Client: The target is the DUF4269 domain-containing protein from Alkalibacillus.

Target sequence: MFDSLLALKKGSPYQRRAYEAIQKLGVLDELASYDPIVCGTIPLNVHDGDSDLDIIFYVHDLDDFARRLSEAYQSFKSFSLKTIEVKGSAVVKANFYAYGFEFELFGMNQLTTRQNAYLHMMVEAHILMDHPEFMEDVRHLKREGFTTEAAFCECLGLDYQNPFERLKDYGEEHNYI

Starting minibinder sequence: QSSSSSVSLKDMLARFKEARGKLSDEEFLRRLKRRAKELERAYLFGGDPEEVLERAIERLRAQ

The two are predicted to dock like this:
Amino acid sequence: MFDSLLALKKGSPYQRRAYEAIQKLGVLDELASYDPIVCGTIPLNVHDGDSDLDIIFYVHDLDDFARRLSEAYQSFKSFSLKTIEVKGSAVVKANFYAYGFEFELFGMNQLTTRQNAYLHMMVEAHILMDHPEFMEDVRHLKREGFTTEAAFCECLGLDYQNPFERLKDYGEEHNYI
Amino acid sequence: QSSSSSVSLKDMLARFKEARGKLSDEEFLRRLKRRAKELERAYLFGGDPEEVLERAIERLRAQ
Repeated sequence: MFDSLLALKKGSPYQRRAYEAIQKLGVLDELASYDPIVCGTIPLNVHDGDSDLDIIFYVHDLDDFARRLSEAYQSFKSFSLKTIEVKGSAVVKANFYAYGFEFELFGMNQLTTRQNAYLHMMVEAHILMDHPEFMEDVRHLKREGFTTEAAFCECLGLDYQNPFERLKDYGEEHNYI
Repeated sequence: QSSSSSVSLKDMLARFKEARGKLSDEEFLRRLKRRAKELERAYLFGGDPEEVLERAIERLRAQ
């Protein structure tokens, strides 16, 4: 099973700097009760120069979570927090700069292992384990303006109309998720 | 919960490219990458990817 935090800890120099930033922020300890998982392209090493450090959380009380995020992180550069209603669910997002990285903290009332960010990261990690050569190909396609999911679909030779759904379907078909 | 959509990303990106106008390759690529990031984040975090692209097309045409 892919472990995103371990991948950062033992990865490239950039990934190790991301690991150090997460540790310095203390977010995984501070918000441990929300079952945090580090997600995104940096643990996969297919990031580009403006990739966020994403951390997802399982949150029952979103108003309380928003308050705790503000109390903990509002002093960091460019702190912003939004509560968003999305298709019958509320979510909380906070963004800020710390220790050389832009963090995005995302909370919703869903187990972190069932959130889209986690599921897509797991699919992509399995694809990279099977096709390590795709790492540079994905980076190249992203530099050309593809989303990460579209880049993976192109590398796999998949026909898609919506690459986010197609890649998730691929992961389900292969029992990656 | 998963956000499921039948929106054709390829068709929407073609519309975005048609709205390019006279932007240089570098400027257009910068805007494309910004919109791709917004689209990806909308999809992963429960937003509305079609709305993101429609607004991006409108902003591009307004130039």

Consultant: Every structure and outcome here reflects a computed prediction of the interface, and none is a laboratory measurement.

Client: What does R to S at position 31 of the binder do?

Consultant: The predicted effect is strongly negative. R31, in helix 2, has no lasting contact with the target, yet the mutant cannot be placed reliably. The contacts don't explain this, though serine may support the helix less well. The starting sequence remains the working design.

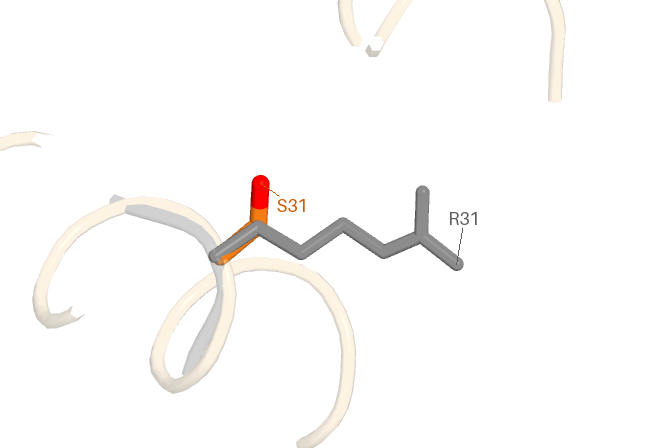
R to S at position 31, overlaid on the earlier pose, with the old side chain gray and the new one orange; target residues, blue in other close-ups, are too distant to appear. Here and below, any dashes link polar atoms that lie close in one sampled model; the text counts only contacts that most of the models share.

Client: How about L to K at position 39 with G to F at position 46?

Consultant: This mutant is predicted to bind far more weakly and is dropped. Binder L39 rests against target F164, and G46, in a loop, grazes target V86; afterward, no clear binding mode emerges. A charge in a hydrophobic contact or a ring in a glycine loop could be responsible.

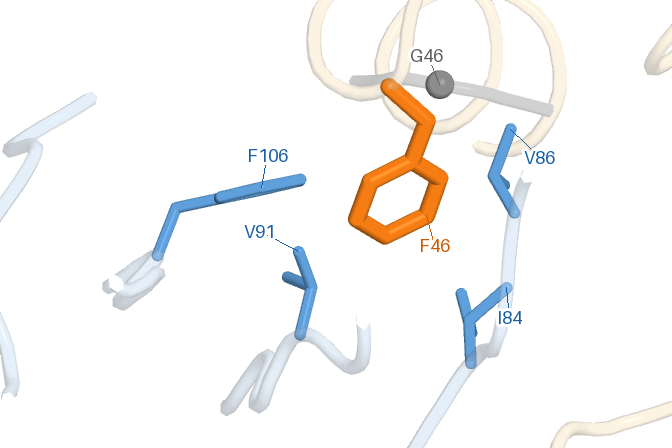
G to F at position 46, with target I84, V86, V91 and F106.

Client: And S to R at position 4 with E to W at position 40?

Consultant: The pair is predicted to be very harmful, so neither stays. Binder S4 only brushes target E165, but E40 hydrogen bonds to both the backbone and side chain of target T148. Tryptophan cannot accept hydrogen bonds as a carboxylate does, which may be why the mutant has no dependable fit.

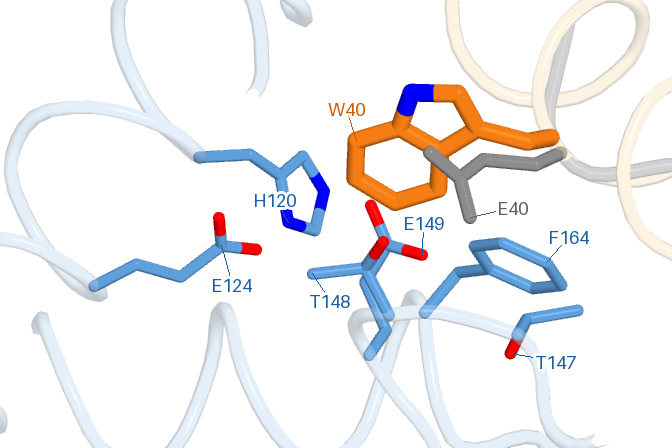
E to W at position 40, overlaid on the earlier pose near target T147, T148, E149 and F164.

Client: What about K to V at position 10, A to L at position 36 and G to Y at position 47?

Consultant: Predicted binding is much weaker, and the working design stands. Binder K10 forms a salt bridge with target E154, while A36 lightly touches target G145 and T147, and G47 skims target V86. The mutant's placement is uncertain; the lost charge and the added bulk are both plausible causes.

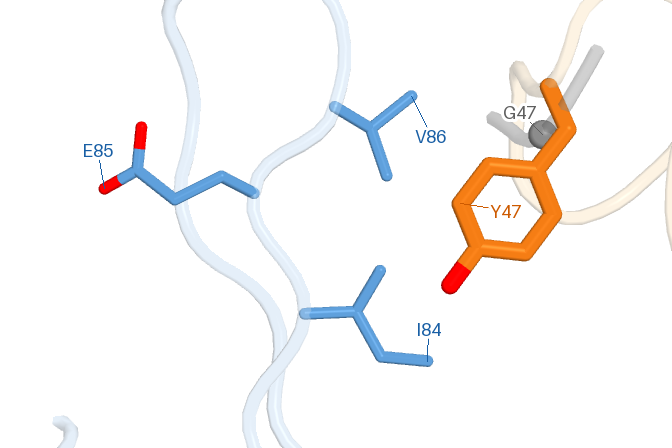
G to Y at position 47, overlaid on the earlier pose beside target I84, E85 and V86.

Client: What comes of S to D at position 8 and L to N at position 44?

Consultant: The predicted effect is positive, and this mutant becomes the working design. D8 lies against target Q161 as serine did. N44 keeps leucine's contact with target A117 but loses H120. Elsewhere, binder K33 gains a salt bridge to target D50, and binder A36 meets target T147, although binder R41 loses its bridge to target D54 and nears the like-charged K93. Helix 2 may be settling differently, but neither edit can be credited alone.

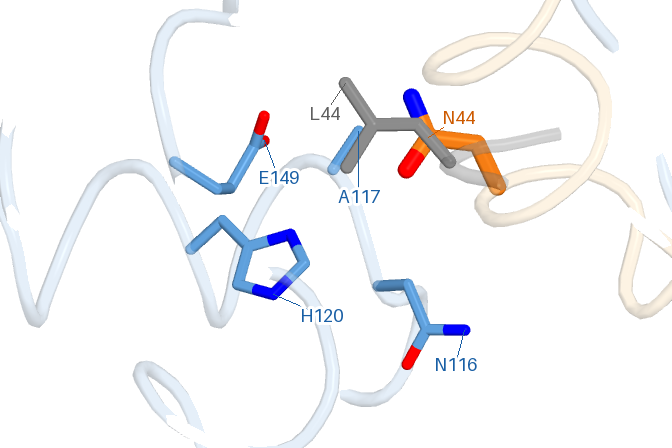
L to N at position 44, with target N116, A117, H120 and E149.

Client: From there, how do K to T at position 10, E to Y at position 40 and Y to K at position 43 fare?

Consultant: They are predicted to be severely harmful and are discarded. They remove the side chains that pair with target E154 and T148, plus a ring lying against target N116, H120, F164 and E165. No convincing complex remains, perhaps because several anchors go at once.

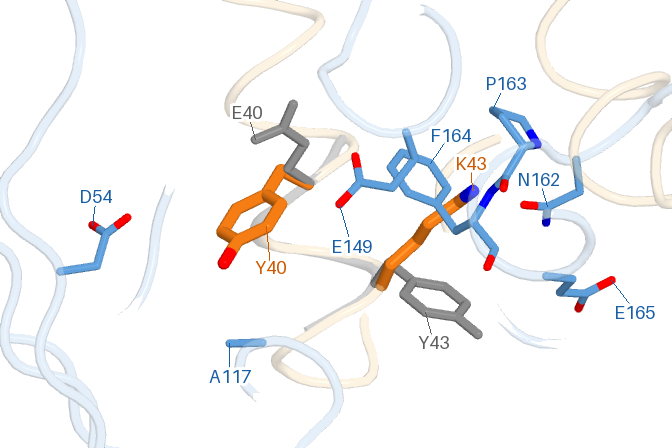
E to Y at position 40 and Y to K at position 43, overlaid on the earlier pose near target E149, F164 and E165.

Client: Suppose the edits are A to I at position 36, L to K at position 39 and E to K at position 40?

Consultant: That mutant is predicted to bind much more weakly and is set aside. All three original residues touch target T147, and L39 and E40 also touch target F164. The new arrangement is unresolved, but a branched side chain and two lysines may suit this closely fitted patch poorly.

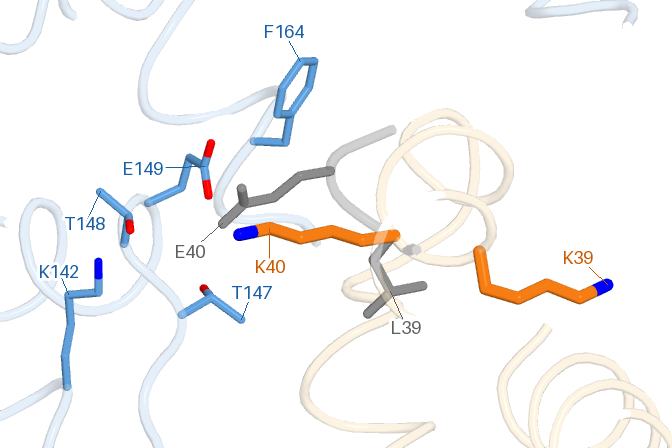
E to K at position 40 and L to K at position 39, with target K142, T147, T148, E149 and F164.

Client: What happens with L to R at position 29 and F to R at position 45?

Consultant: There is a large negative predicted effect, so the pair is left out. Binder L29 contacts target E144, and binder F45 nestles among target I84, V91, K93 and F106. The mutant lacks a trustworthy pose. Arginine seems a poor match for that largely hydrophobic strand surface with its nearby lysine, though the edits aren't separated here.

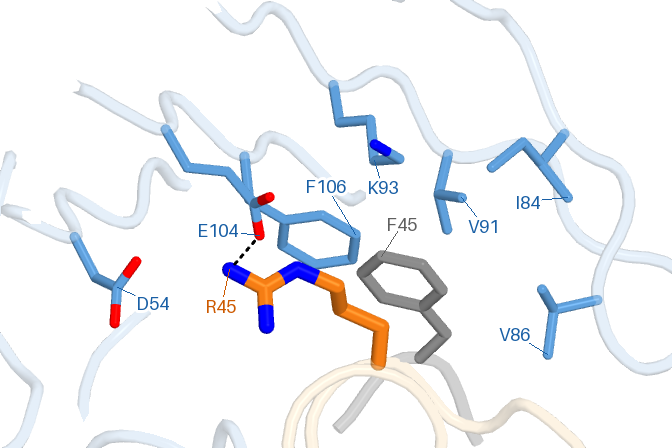
F to R at position 45, with target I84, V91, K93 and F106.

Client: And L to D at position 32 with Y to R at position 43?

Consultant: These are predicted to be very harmful, and the working design is unchanged. Binder L32 covers target G145, while Y43 lies along target H120 and F164. Both become charged, and the binder no longer settles into a clear position, possibly for want of that nonpolar cover.

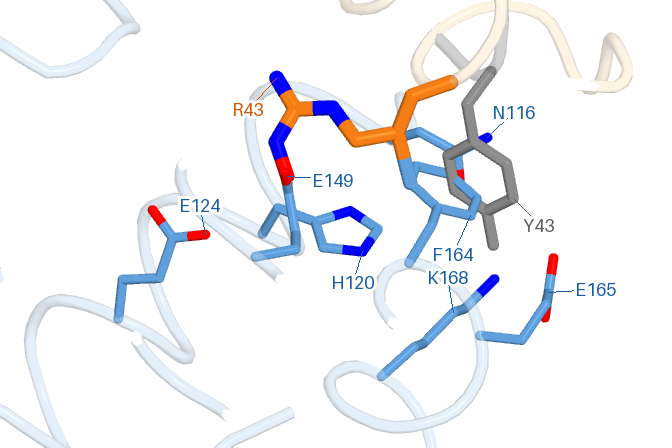
Y to R at position 43, with target N116, H120, F164 and E165.

Client: How about K to Y at position 10, A to T at position 36 and G to L at position 47?

Consultant: Far weaker binding is predicted, so none is kept. Tyrosine cannot replace the salt bridge to target E154, and larger residues take over where A36 meets target T147 and G47 grazes target V86 and K87. Without a reliable structure, the cause stays open.

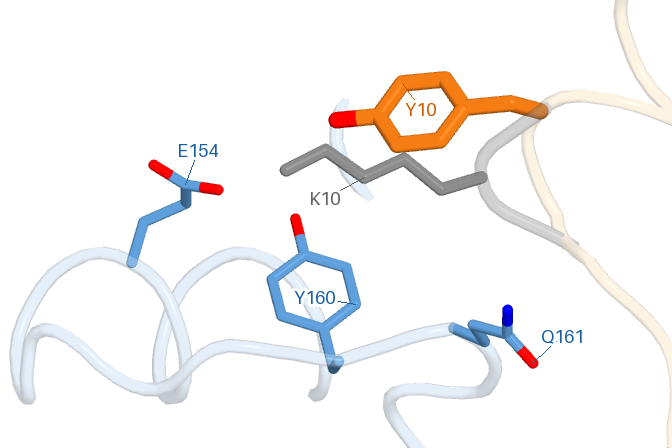
K to Y at position 10, with target E154, Y160 and Q161.

Client: What of L to V at position 39 with E to D at position 40?

Consultant: The predicted effect is strongly negative, and both are dropped. The chemistry is preserved, yet no well-defined complex forms. Shorter side chains may fail to reach target F164 and T148 as L39 and E40 do, and both replacements are also less favorable in a helix.

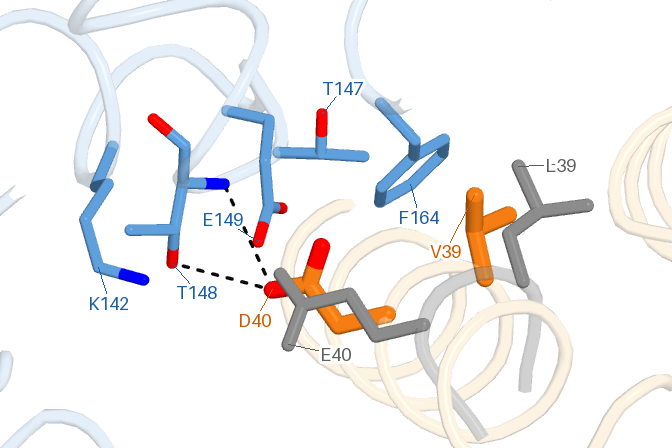
E to D at position 40 and L to V at position 39, with target T147, T148, E149 and F164.

Client: What do V to F at position 7 and K to R at position 33 do?

Consultant: Together they are predicted to be helpful, and both join the working design. V7 only brushes target Q161, whereas F7 rests on target N162. R33 keeps the salt bridge to target D50 and also lies against target R143, hydrogen bonding to its backbone. Binder Y43 gains a hydrogen bond to target K168, while binder L9 loses touch with target N162 and F164. The greater reach of either new side chain could account for the gain.

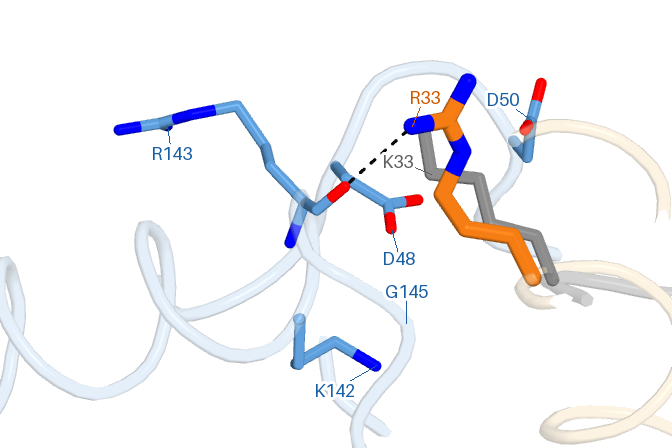
K to R at position 33, with target D48, D50 and R143.

Client: And S to N at position 4, L to R at position 29 and L to A at position 53?

Consultant: This mutant is predicted to bind more tightly and becomes the working design. None of the new residues holds a steady target contact, and position 29 gives up target E144. Instead, binder L13 now meets target G145 and F146, and binder K17 hydrogen bonds to the backbone of target E144. Meanwhile, binder F7 and R33 lose target N162 and R143, respectively. The benefit looks indirect, perhaps a shift of helix 1. Since R29 is tolerated here, F to R at position 45 is the likelier cause of that earlier pair's result.

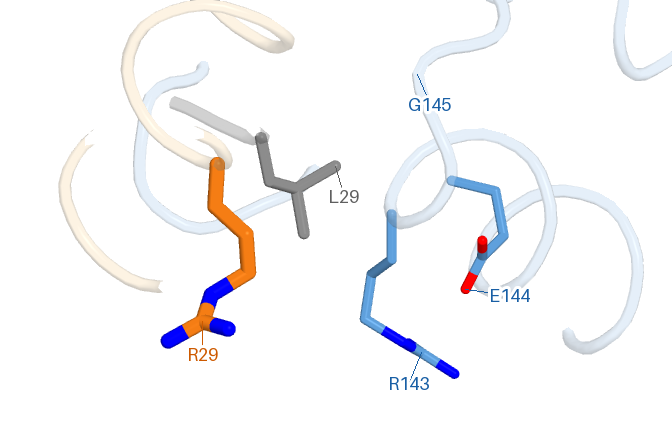
L to R at position 29, with target R143, E144 and G145.

Client: What about K to Q at position 37, R to K at position 41 and Y to F at position 43?

Consultant: The combination is predicted to be highly harmful and is not kept. Binder K37 and R41 both form salt bridges with target D52, R41 also bridges to target E104, and Y43 hydrogen bonds to target E165. Losing a charge, arginine's forked tip and a hydroxyl may undo these polar links, although the mutant's pose is too uncertain to tell.

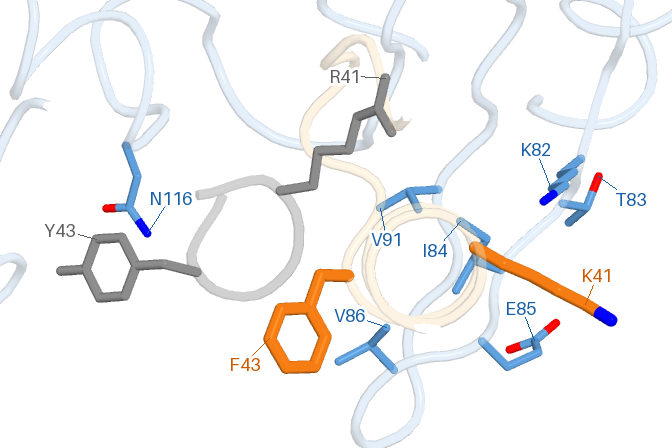
Y to F at position 43 and R to K at position 41, overlaid on the earlier pose with target I84, V86, V91 and N116.

Client: How does L to I at position 13 fare?

Consultant: It is predicted to bind more weakly, so leucine stays. I13 still touches target G145 and F146, but binder K17 loses its hydrogen bond to the backbone of target E144. Branching nearer the backbone may nudge helix 1 enough to disturb a contact one turn away.

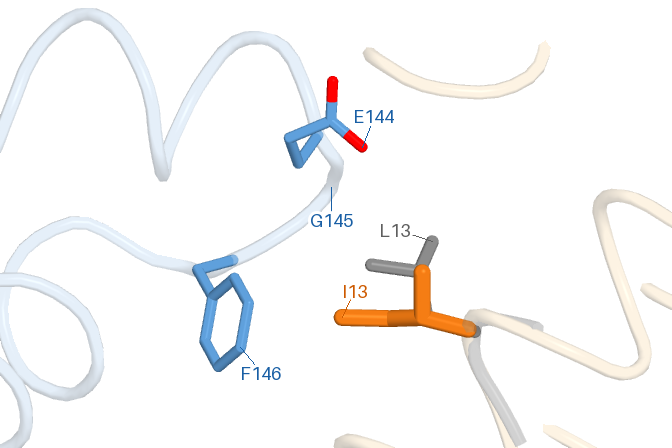
L to I at position 13, with the old binder overlaid on the new pose beside target E144, G145 and F146.

Client: And L to F at position 9?

Consultant: The predicted effect is positive, and F9 enters the working design. L9 contacts target N162, P163 and F164. F9 keeps target P163 and the backbone hydrogen bond with target Q161, and trades the other two for target F146, T147, A150 and Y160. Binder F7 takes over target N162 and F164. The gain belongs to this one edit, probably because the ring fills a partly aromatic hollow better.

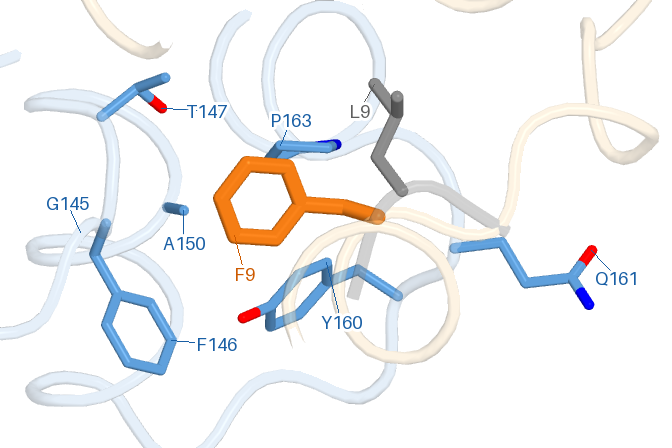
L to F at position 9, with target F146, T147, A150, Y160, Q161 and P163.

Client: What does E to R at position 40 do?

Consultant: It is predicted to be harmful, and E40 is retained. R40 still touches target F164 and makes a salt bridge with target D54, but loses the hydrogen bonds to target T148. Binder F7 and P49 also come away from target F164. Although glutamate sits near the like-charged target E149, its hydrogen bonds and fit appear to be worth more than the new charge pair.

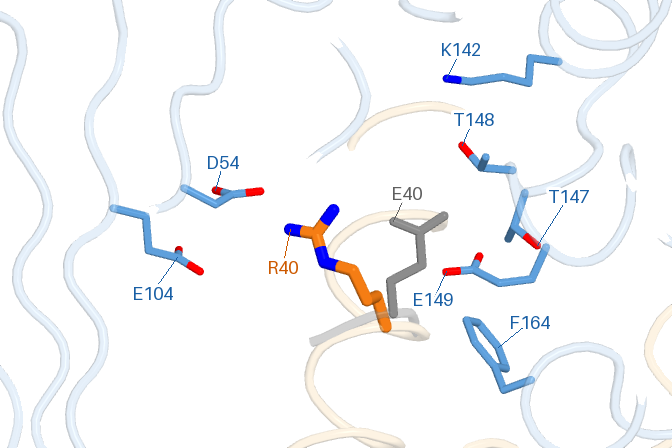
E to R at position 40, with target D54, T148, E149 and F164.

Client: How about R to Y at position 33, L to Q at position 39 and G to D at position 47?

Consultant: Binding is predicted to be far weaker, and the working design stays. R33 supplies the salt bridge to target D50, L39 sits against target T147 and F164, and G47 skims target V86. The mutant has no credible placement, and any of the three edits could contribute.

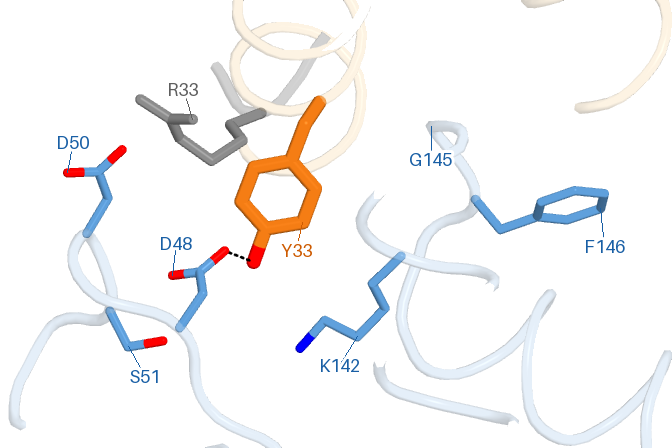
R to Y at position 33, with target D48, D50, K142 and G145.

Client: Which design is best overall?

Consultant: The working design with F9, which has a confidently modelled interface and is predicted to bind far more tightly than the start. It carries N4, F7, D8, F9, R29, R33, N44 and A53.

Final sequence: QSSNSSFDFKDMLARFKEARGKLSDEEFRRRLRRRAKELERAYNFGGDPEEVAERAIERLRAQ

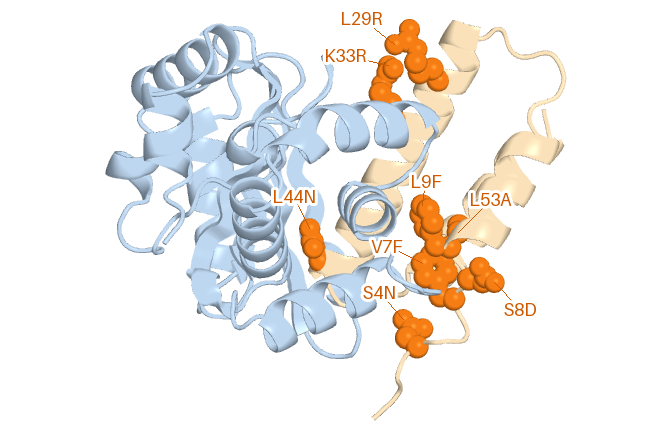
The whole final complex, with the target pale blue, the binder pale orange and side chains that differ from the start as orange spheres.

Client: So what does this target want from a binder?

Consultant: The predictions favor hydrophobic cover over target G145 to T147 and Y160 to F164. The binder provides it with rings at positions 7 and 9, leucines at 13, 32 and 39, and a small alanine at 36. Binder Y43 adds a ring against target H120 and F164, and binder F45 covers the strand surface around target I84, V91 and F106.

They also favor glutamate at binder position 40, hydrogen bonded to target T148, and positive side chains facing the target's acids: K10 with E154, R33 with D50, K37 with D52, and R41 with D52 and E104. At the interface, single edits support F over L at position 9, L over I at 13 and E over R at 40; the other preferences are inferred from contacts and combined edits.

The predictions disfavor mutants that put charge at binder positions 32, 39, 43 or 45, shorten 39 and 40 together, enlarge A36, or replace the loop glycines at 46 and 47. They also favor arginine over serine at position 31, even though it makes no steady contact with the target.